Fitting an antibody Fv to a Paenibacillus cold-shock domain

This site asks a binder to cover exposed aromatic and aliphatic side chains that lie among acidic and basic ones. Burying the greasy parts also takes water away from nearby charges, which then need suitable partners. The target is a cold-shock DNA-binding domain protein from Paenibacillus, and the site lies mostly on its strands. Every structure and binding effect here is a computational prediction, with no experimental measurement behind it.

Target sequence: MEAETSSKRLTGTVRKFNDPKGYGFVDVDGTGERLFFHINESIEPGLGWLSYGERISFEIGEDAKGRNHAVKIKLIGGRK

Starting Fv: VH: QVQLQESGGGLVQPRGSLKLSCAASGFTFSDDDMNWVRQAPGKGLEWVARIRRFSRSYATYYADSVRDRFTISRDDSQSMLYLQMNNLKTEDTGIYYCVREVLLNSTDYWGQGTTLTVSS VL: DIQLTQSPSSLAVSAGEKVTMNCKSSQNPEGDYPADFYLAWYRQKPGQSPKLLIYWADDRYSGVPDRFTGSGSGTDFTLTISSVQAEDLAVYYCKQWGLYDTFGGGTKLEIK

This is the structural model for those sequences.
């Protein structure tokens, strides 16, 4: 019997972003926990950076070493 | 409140066997990977084993020093983590910590440990 | 497996002094992306379980005082304590994590 990864989308608020290196952390809504992300996991066309306090949606992905990060990242509501 | 309570430590002769338990509460146990970490008296920390969460089919991983002698297992319905230790050696002596690995960020919570002594 | 080498193995300093300790990895502990370092630092006070200080090489865990700073990249990582206090008497461990985890041998910090 195989277990499948949930495709649940989560939401959160960007807490940190290192623009030169392209990584950041999102506070995941409802959990009190933060999750690593790299901007290259964004599916928004042309999105190369995020700012503290921006709202994003994402899924949990797992890298080759078994660690979770945010993937399929989209802005909530876009930039105005 | 997250709680991890190890039990089952004791005095065992070389080549003996012992099973450690860890009772977990205060979080959704089935969502998290679980680990055992040990520390010999006056020595450093040594990771022993990991058992993955339900969504990863409970896959297991072992340090070379314990492979084929130790078996990590879990019972999600009772929120219990186990370590079956066979063919024990004097170098297995130490404090054994139950360690919860948080799903989202892999930060961890440690129990207080249970002591295993392997001596003739 | 990745091997972690910590140095020095021990040191003693006076309260208020700056301390730097090192962790060298036999392989780059990066994840899928640059700067995604799976390297953490722990403090173990006498008679206690280890406590996480630094995660992701340089991200201070919640509640950890500002005097603790992690840094480094590639294979060379440091933990700095900017002004050592009496409660910092402990052994400090670096760890890389993944499917298999590895701890360094530890650095014992004593306060004169």
């Amino acid at each position: 019997m195989e277990a499948e990864t949930s495709s649940k989308r989560l939401t959160g608020t960007v807490r940190k972003f290192n623009d030169p290196k392209g990584y950041g952390f999102v506070d995941v809504d409802g959990t009190g926990e933060r999750l690593f992300f790299h901007i290259n996991e964004s599916i928004e066309p042309g999105l190369g950076w995020l700012s503290y306090g921006e709202r994003i949606s994402f899924e949990i992905g797992e890298d080759a070493k078994g660690r979770n990060h945010a993937v399929k990242i989209k802005l909530i509501g876009g930039r105005k | 409140q997250v709680q991890l309570q190890e039990s089952g430590g004791g005095l065992v002769q070389p080549r003996g066997s012992l099973k450690l338990s860890c009772a977990a509460s205060g979080f959704t146990f089935s969502d998290d990977d679980m680990n055992w970490v040990r520390q010999a008296p006056g020595k450093g920390l040594e990771w022993v084993a990991r058992i993955r969460r339900f969504s990863r089919s409970y896959a297991t991983y072992y340090a070379d020093s314990v492979r084929d002698r130790f078996t990590i297992s879990r019972d999600d319905s009772q929120s219990m983590l186990y370590l079956q230790m066979n063919n024990l050696k004097t170098e297995d002596t130490g404090i054994y910590y139950c360690v919860r690995e948080v799903l989202l960020n892999s930060t961890d919570y440690w129990g207080q440990g249970t002591t295993l002594t392997v001596s003739s | 497996d990745i091997q972690l080498t910590q140095s020095p193995s021990s040191l003693a300093v006076s309260a208020g002094e700056k301390v730097t300790m090192n962790c060298k990895s036999s392989q780059n502990p990066e994840g899928d992306y640059p700067a995604d370092f799976y390297l953490a630092w722990y403090r173990q006070k006498p008679g206690q379980s280890p406590k996480l200080l630094i995660y992701w090489a340089d991200d201070r865990y919640s509640g950890v005082p500002d005097r603790f700073t992690g840094s480094g990249s590639g294979t060379d990582f440091t933990l700095t304590i900017s002004s050592v206090q009496a409660e910092d008497l402990a052994v400090y461990y670096c760890k890389q994590w993944g499917l298999y985890d590895t701890f360094g041998g530890g650095t014992k910090l004593e306060i004169k």

Numbering is sequential along each chain, not by an antibody scheme. Binder residues are labelled heavy-chain or light-chain, and unlabelled residues are the target's. Each mutant is built on and compared with the incumbent, the best design so far.

Light-chain D59S replaces a CDR-L2 aspartate that forms a salt bridge with R34. The predicted verdict is a much improved binder, which becomes the incumbent. The serine only grazes R34, while light-chain P34 gains packing against K21. An exposed salt bridge may barely repay the cost of desolvating it, and removing this one may let the loops settle differently, but the contacts don't explain so large a gain.

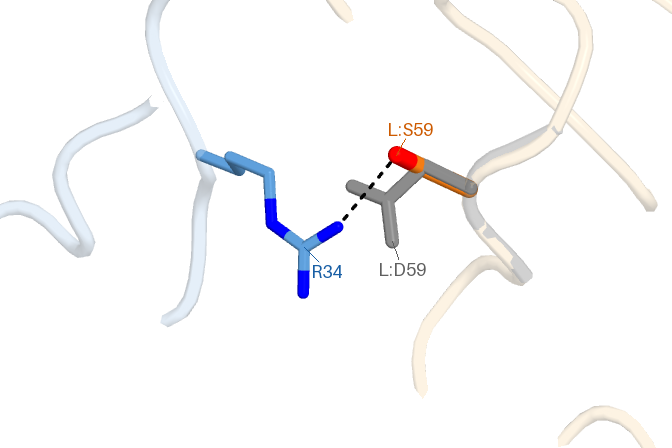
Light-chain D59S near target R34, with the old binder laid onto the new pose; close-ups show old side chains in gray, new ones in orange and target residues in blue. In every panel, a dashed line is a polar contact in that particular model; some don't hold up in repeat predictions, and the text doesn't count them.

Light-chain Y33P, P34V and D36A change CDR-L1 together. The tyrosine lies against F36, H38, N40 and E41 and hydrogen-bonds to E41, while the proline rests on K21. The aspartate touches F36 and hydrogen-bonds to H69, close to the like-charged D63. Predicted affinity declines steeply from the incumbent. The new proline only brushes Y23, the valine meets F36, and the alanine has no steady partner. Losing both hydrogen bonds and the ring's coverage probably hurts, though the mutations can't be judged separately.

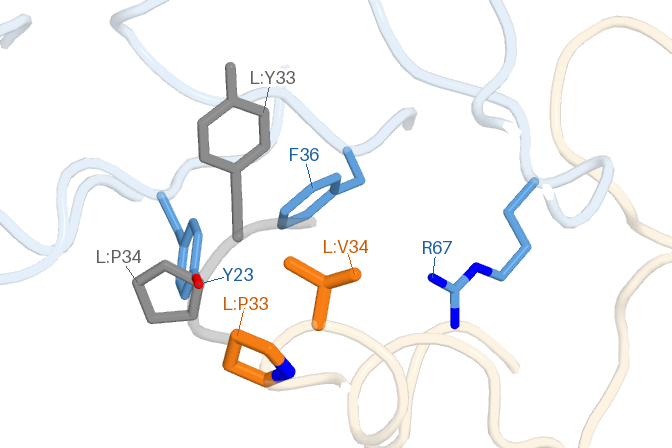
Light-chain Y33P and P34V with target Y23, F36 and R67, the old binder laid onto the new pose.

Light-chain D36E lengthens that same aspartate, which sits against F36 and H69 and near D63. What this does to predicted binding is strengthen it, and the mutation is kept. Glutamate retains the packing and the H69 hydrogen bond without the close approach to D63. The extra methylene plausibly lets the carboxylate serve the histidine with less repulsion. Other contacts rearrange too, with heavy-chain S106 gaining a hydrogen bond to E33 and light-chain Y38 one to the N68 backbone.

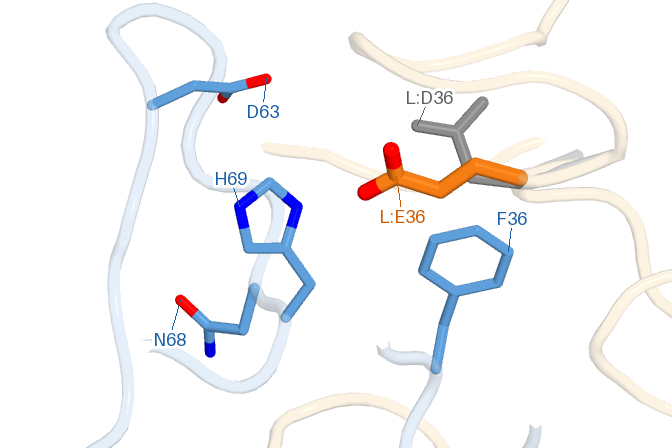
Light-chain D36E with target F36, D63, N68 and H69.

Heavy-chain R56G comes with light-chain E30Y and G98E. The CDR-H2 arginine forms salt bridges with E2 and E62, whereas the light-chain glutamate only skims R67 and the glycine skims K65, G66 and R67. This mutant is predicted to be badly impaired, and no reliable pose emerges. Removing a cation from an acidic patch is a plausible cause, but so is crowding from the two larger side chains.

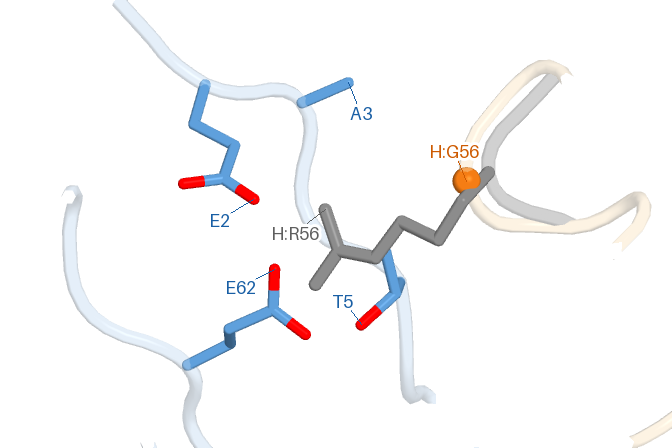
Heavy-chain R56G with target E2, A3, T5 and E62, the mutant laid onto the earlier design's pose.

Light-chain L99G removes a CDR-L3 side chain that packs on K65 and G66, at a position whose backbone hydrogen-bonds to that of K65. Computed affinity falls far below the incumbent's, and the model cannot place the binder with confidence. Glycine could still make the backbone bond, so the likely losses are packing and the loop stiffness that keeps that bond aligned.

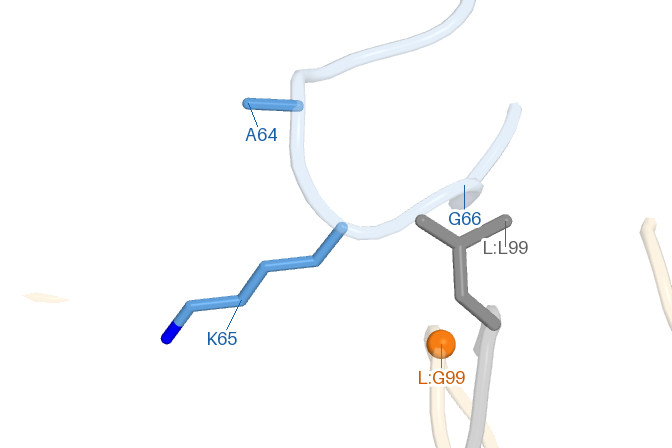
Light-chain L99G with target A64, K65 and G66, the mutant laid onto the earlier design's pose.

Light-chain L99F puts a ring in place of the same leucine on K65 and G66. Its predicted effect is to leave binding about as it is, so leucine stays. Phenylalanine preserves the backbone bond and packing, and also reaches E62 and A64. The position seems to need some nonpolar bulk, with no evident reward for extra reach.

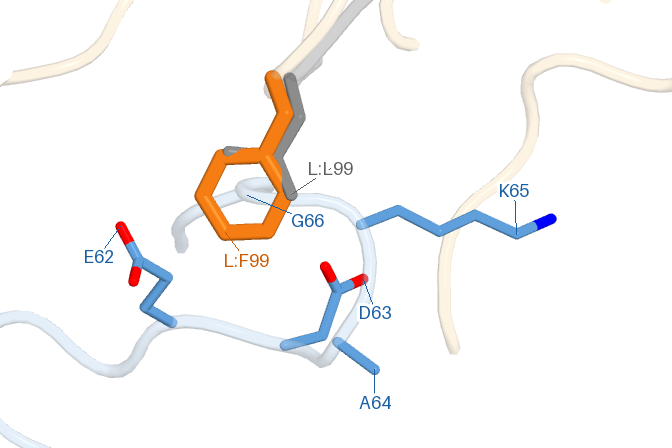
Light-chain L99F with target E62, D63, A64, K65 and G66.

Light-chain Y33I replaces the tyrosine that now spans F36, H38, N40, E41 and H69 and hydrogen-bonds to E41. The prediction is a much poorer binder. Isoleucine reaches only F36 and H69, the pose shifts, and CDR-H3 loses several contacts with E33. Hydrophobicity alone appears insufficient where a long, flat ring can deliver a hydroxyl to E41.

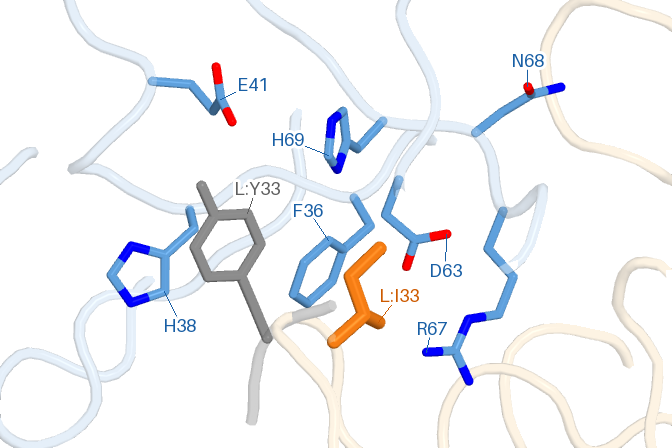
Light-chain Y33I with target F36, H38, E41, D63, R67, N68 and H69.

Heavy-chain V102I and N105S are combined with light-chain G31A. The valine packs on E33, the asparagine lightly touches E33 and N68, and the glycine just reaches R67. Modelled affinity drops sharply relative to the incumbent. The serine lies against E33, but isoleucine and alanine find no lasting contact. The pose moves and heavy-chain S106 loses its E33 hydrogen bond. The fit of CDR-H3 may be sensitive to small changes in shape, although the light-chain mutation could also be responsible.

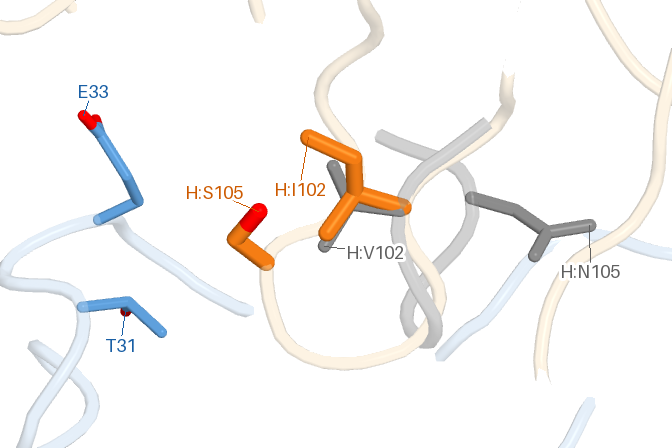
Heavy-chain N105S and V102I with target T31 and E33, the old binder laid onto the new pose.

Heavy-chain R52K joins light-chain Y33N and Y55V. The arginine pairs with E62, the first tyrosine covers the patch around H38 and E41, and the second, a framework residue, packs on R34 and hydrogen-bonds to its backbone. Together they are predicted to weaken binding greatly. No dependable pose is found, perhaps because three separate attachment points are disturbed at once.

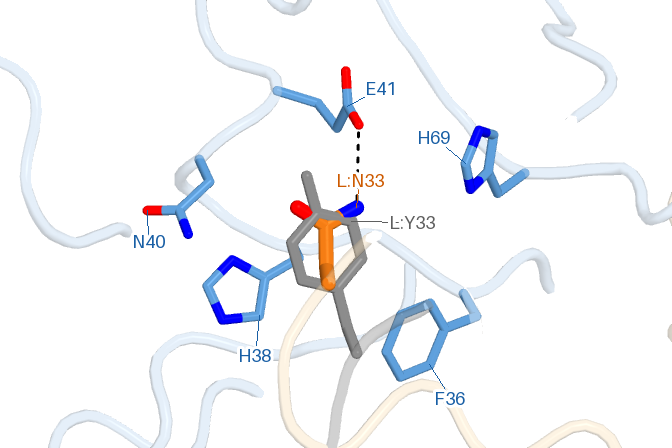
Light-chain Y33N with target F36, H38, N40, E41 and H69.

Light-chain Y33V, Y38W and L99I alter, respectively, the tyrosine bonded to E41, a tyrosine that rests on R67 and bonds to the N68 backbone, and the leucine on K65 and G66. The computed verdict is a severely impaired binder, whose placement is uncertain. Both hydroxyls are gone, and valine probably shares isoleucine's limited reach at light-chain position 33, but no single mutation can be blamed.

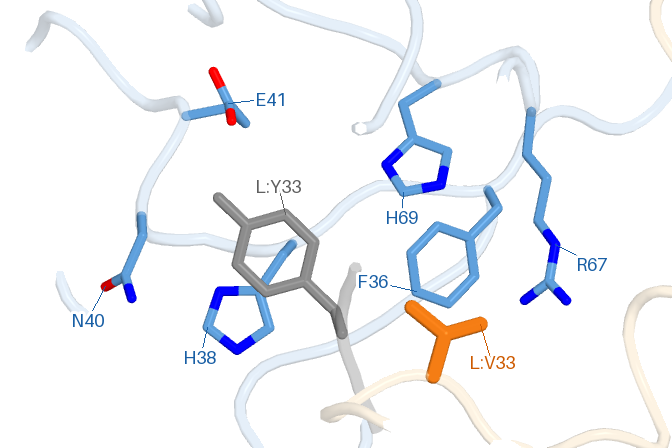
Light-chain Y33V with target F36, H38, N40, E41, R67 and H69.

Heavy-chain R52K alone swaps the cation in the salt bridge with E62. Predicted affinity shows a large decline from the incumbent. Lysine still makes the bridge, so the contacts don't account for the loss. Arginine's planar guanidinium may provide a geometry, or support for the loop, that charge alone cannot.

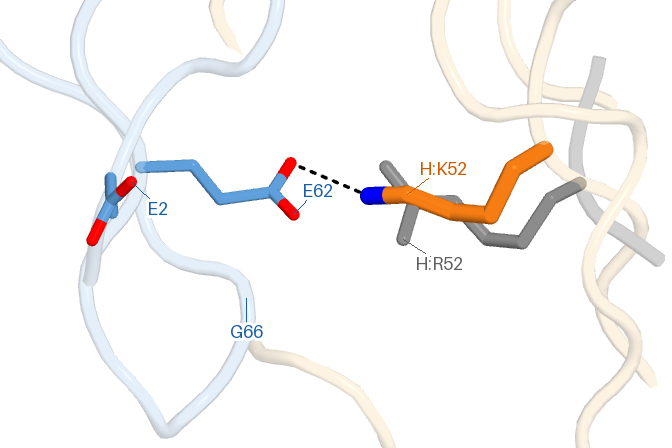
Heavy-chain R52K with target E2, E62 and G66.

Heavy-chain R53Y changes the neighboring arginine, which by now only grazes E62. Its expected effect is to weaken binding considerably. Tyrosine has no stable target contact, and heavy-chain V102, L104 and S106 lose contacts with E33. The arginine may contribute longer-range attraction to the acidic patch, or help position the heavy-chain loops.

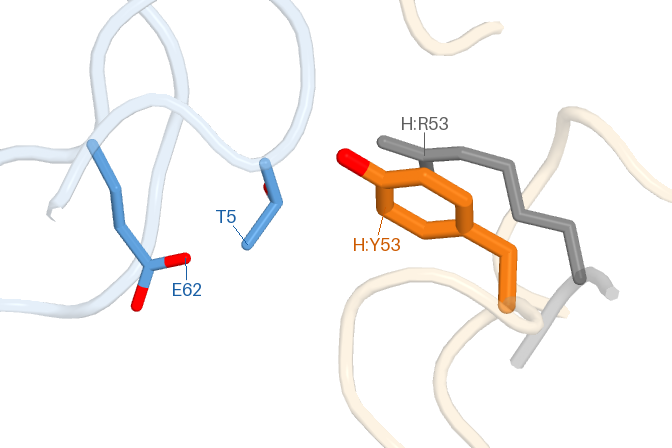
Heavy-chain R53Y with target T5 and E62.

Light-chain E36F replaces the glutamate that packs on F36 and H69 and hydrogen-bonds to the histidine. This mutant comes out as a far weaker binder in the prediction. The ring still touches both residues but cannot make the hydrogen bond, and light-chain Y33 loses contact with H69. Alongside the aspartate result, this suggests the position wants a hydrogen-bond acceptor that stays clear of D63.

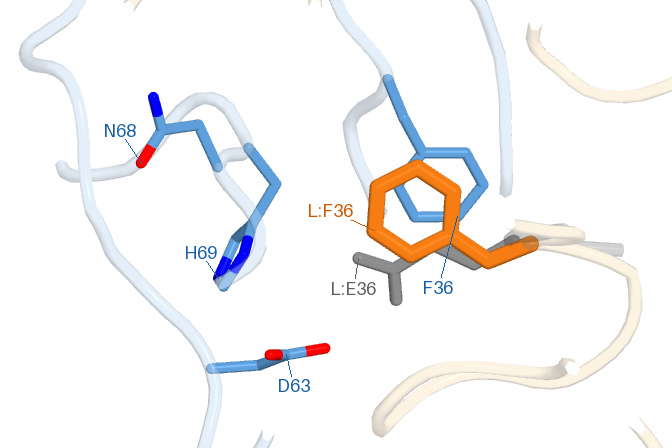
Light-chain E36F with target F36, D63, N68 and H69.

Heavy-chain R56K and L104T come with light-chain P29L. The arginine bridges to E2 and E62. The leucine packs on V28, E33 and I60, with backbone hydrogen bonds to E33 and N68, and the proline barely reaches R67. Predicted affinity improves on the incumbent, and all three are carried forward. Lysine pairs with E4 and E62, while the new light-chain leucine remains marginal. Threonine keeps the backbone bond to E33, adds a side-chain bond to it, and packs on L35, I60 and N68. A residue with both a hydroxyl and a methyl plausibly suits this border between acid and hydrophobic surface, but the gain belongs to the set.

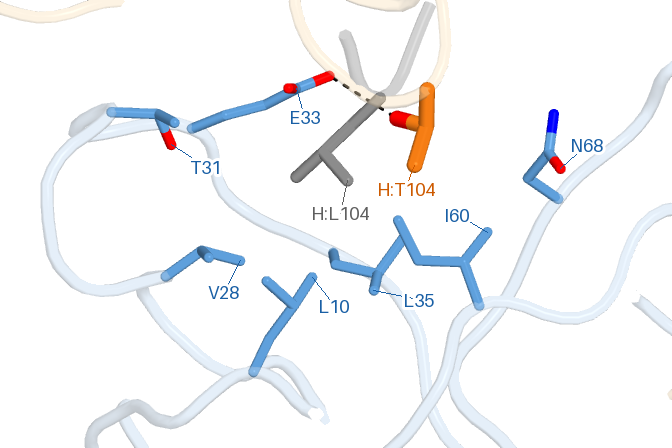
Heavy-chain L104T with target L10, V28, T31, E33, L35, I60 and N68.

Heavy-chain R52N and N105Q accompany light-chain G98T. The arginine pairs with E62, the asparagine brushes E33 and N68, and the glycine brushes K65 and G66. What they do to computed binding is weaken it drastically, leaving no trustworthy pose. The charge facing E62 is gone, and the two larger residues may also crowd their loops.

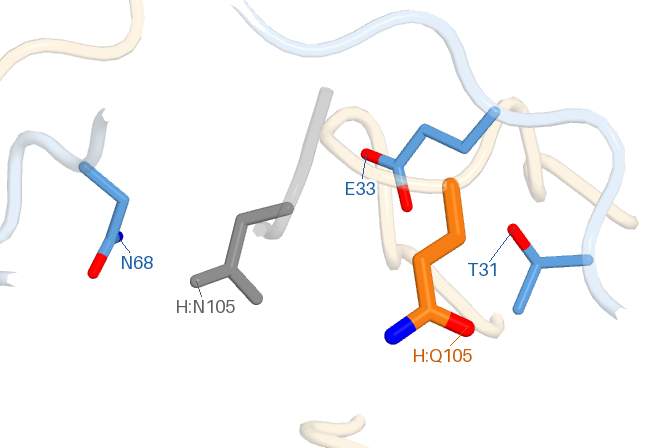
Heavy-chain N105Q with target T31, E33 and N68, the mutant laid onto the earlier design's pose.

Heavy-chain R52N by itself tests that arginine's link to E62. The predicted verdict is an impaired binder, though less severely than in the triple mutant, so the other two mutations probably added harm. Asparagine makes no steady contact, while heavy-chain K56 gains packing on E62 and a hydrogen bond to N68, perhaps compensating in part. Lysine at heavy-chain position 52 cost more, albeit against an earlier incumbent, so the preference seems to be for arginine itself over charge in general.

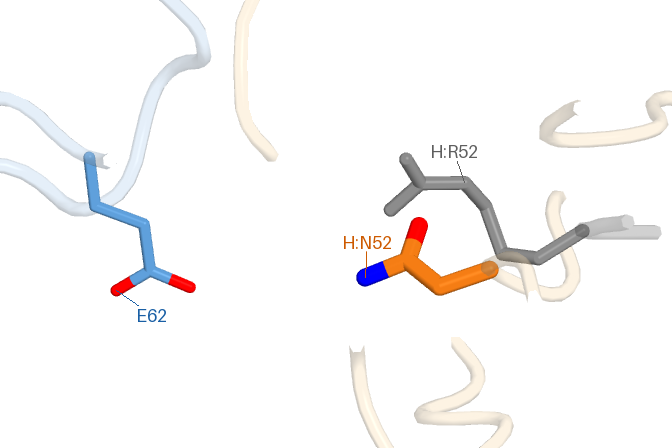
Heavy-chain R52N with target E62.

The best design overall carries heavy-chain R56K and L104T with light-chain P29L, D36E and D59S. It is predicted to bind far better than the start, with a confidently modelled interface.

Final Fv: VH: QVQLQESGGGLVQPRGSLKLSCAASGFTFSDDDMNWVRQAPGKGLEWVARIRRFSKSYATYYADSVRDRFTISRDDSQSMLYLQMNNLKTEDTGIYYCVREVLTNSTDYWGQGTTLTVSS VL: DIQLTQSPSSLAVSAGEKVTMNCKSSQNLEGDYPAEFYLAWYRQKPGQSPKLLIYWADSRYSGVPDRFTGSGSGTDFTLTISSVQAEDLAVYYCKQWGLYDTFGGGTKLEIK

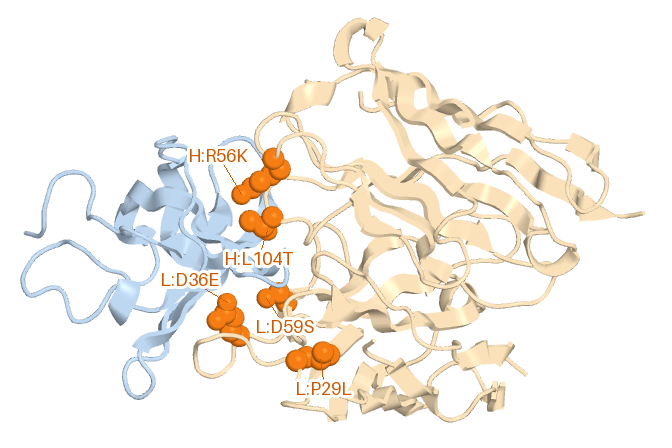
The whole final complex, with the target in pale blue, the binder in pale orange and side chains that differ from the start as orange spheres.

The predictions favor a binder that matches this mixed surface patch by patch. On the light-chain side, that means tyrosine at 33 to span F36 through to E41, glutamate at 36 to hydrogen-bond with H69, and leucine or phenylalanine at 99 against K65 and G66. Serine is preferred to aspartate at light-chain 59. Light-chain Y38, Y55 and W56 add packing and bonds to the target backbone, though none was tested alone.

On the heavy-chain side, the predictions favor arginines at 52 and 53 near E62, with lysine at 56 in the best combination. Heavy-chain L103 covers L10, V28 and I60, while heavy-chain T104 and S106 offer hydroxyls to E33. They argue against giving up those arginines, shortening light-chain Y33, putting glycine at light-chain 99, or trading the H69 hydrogen bond for plain hydrophobic bulk.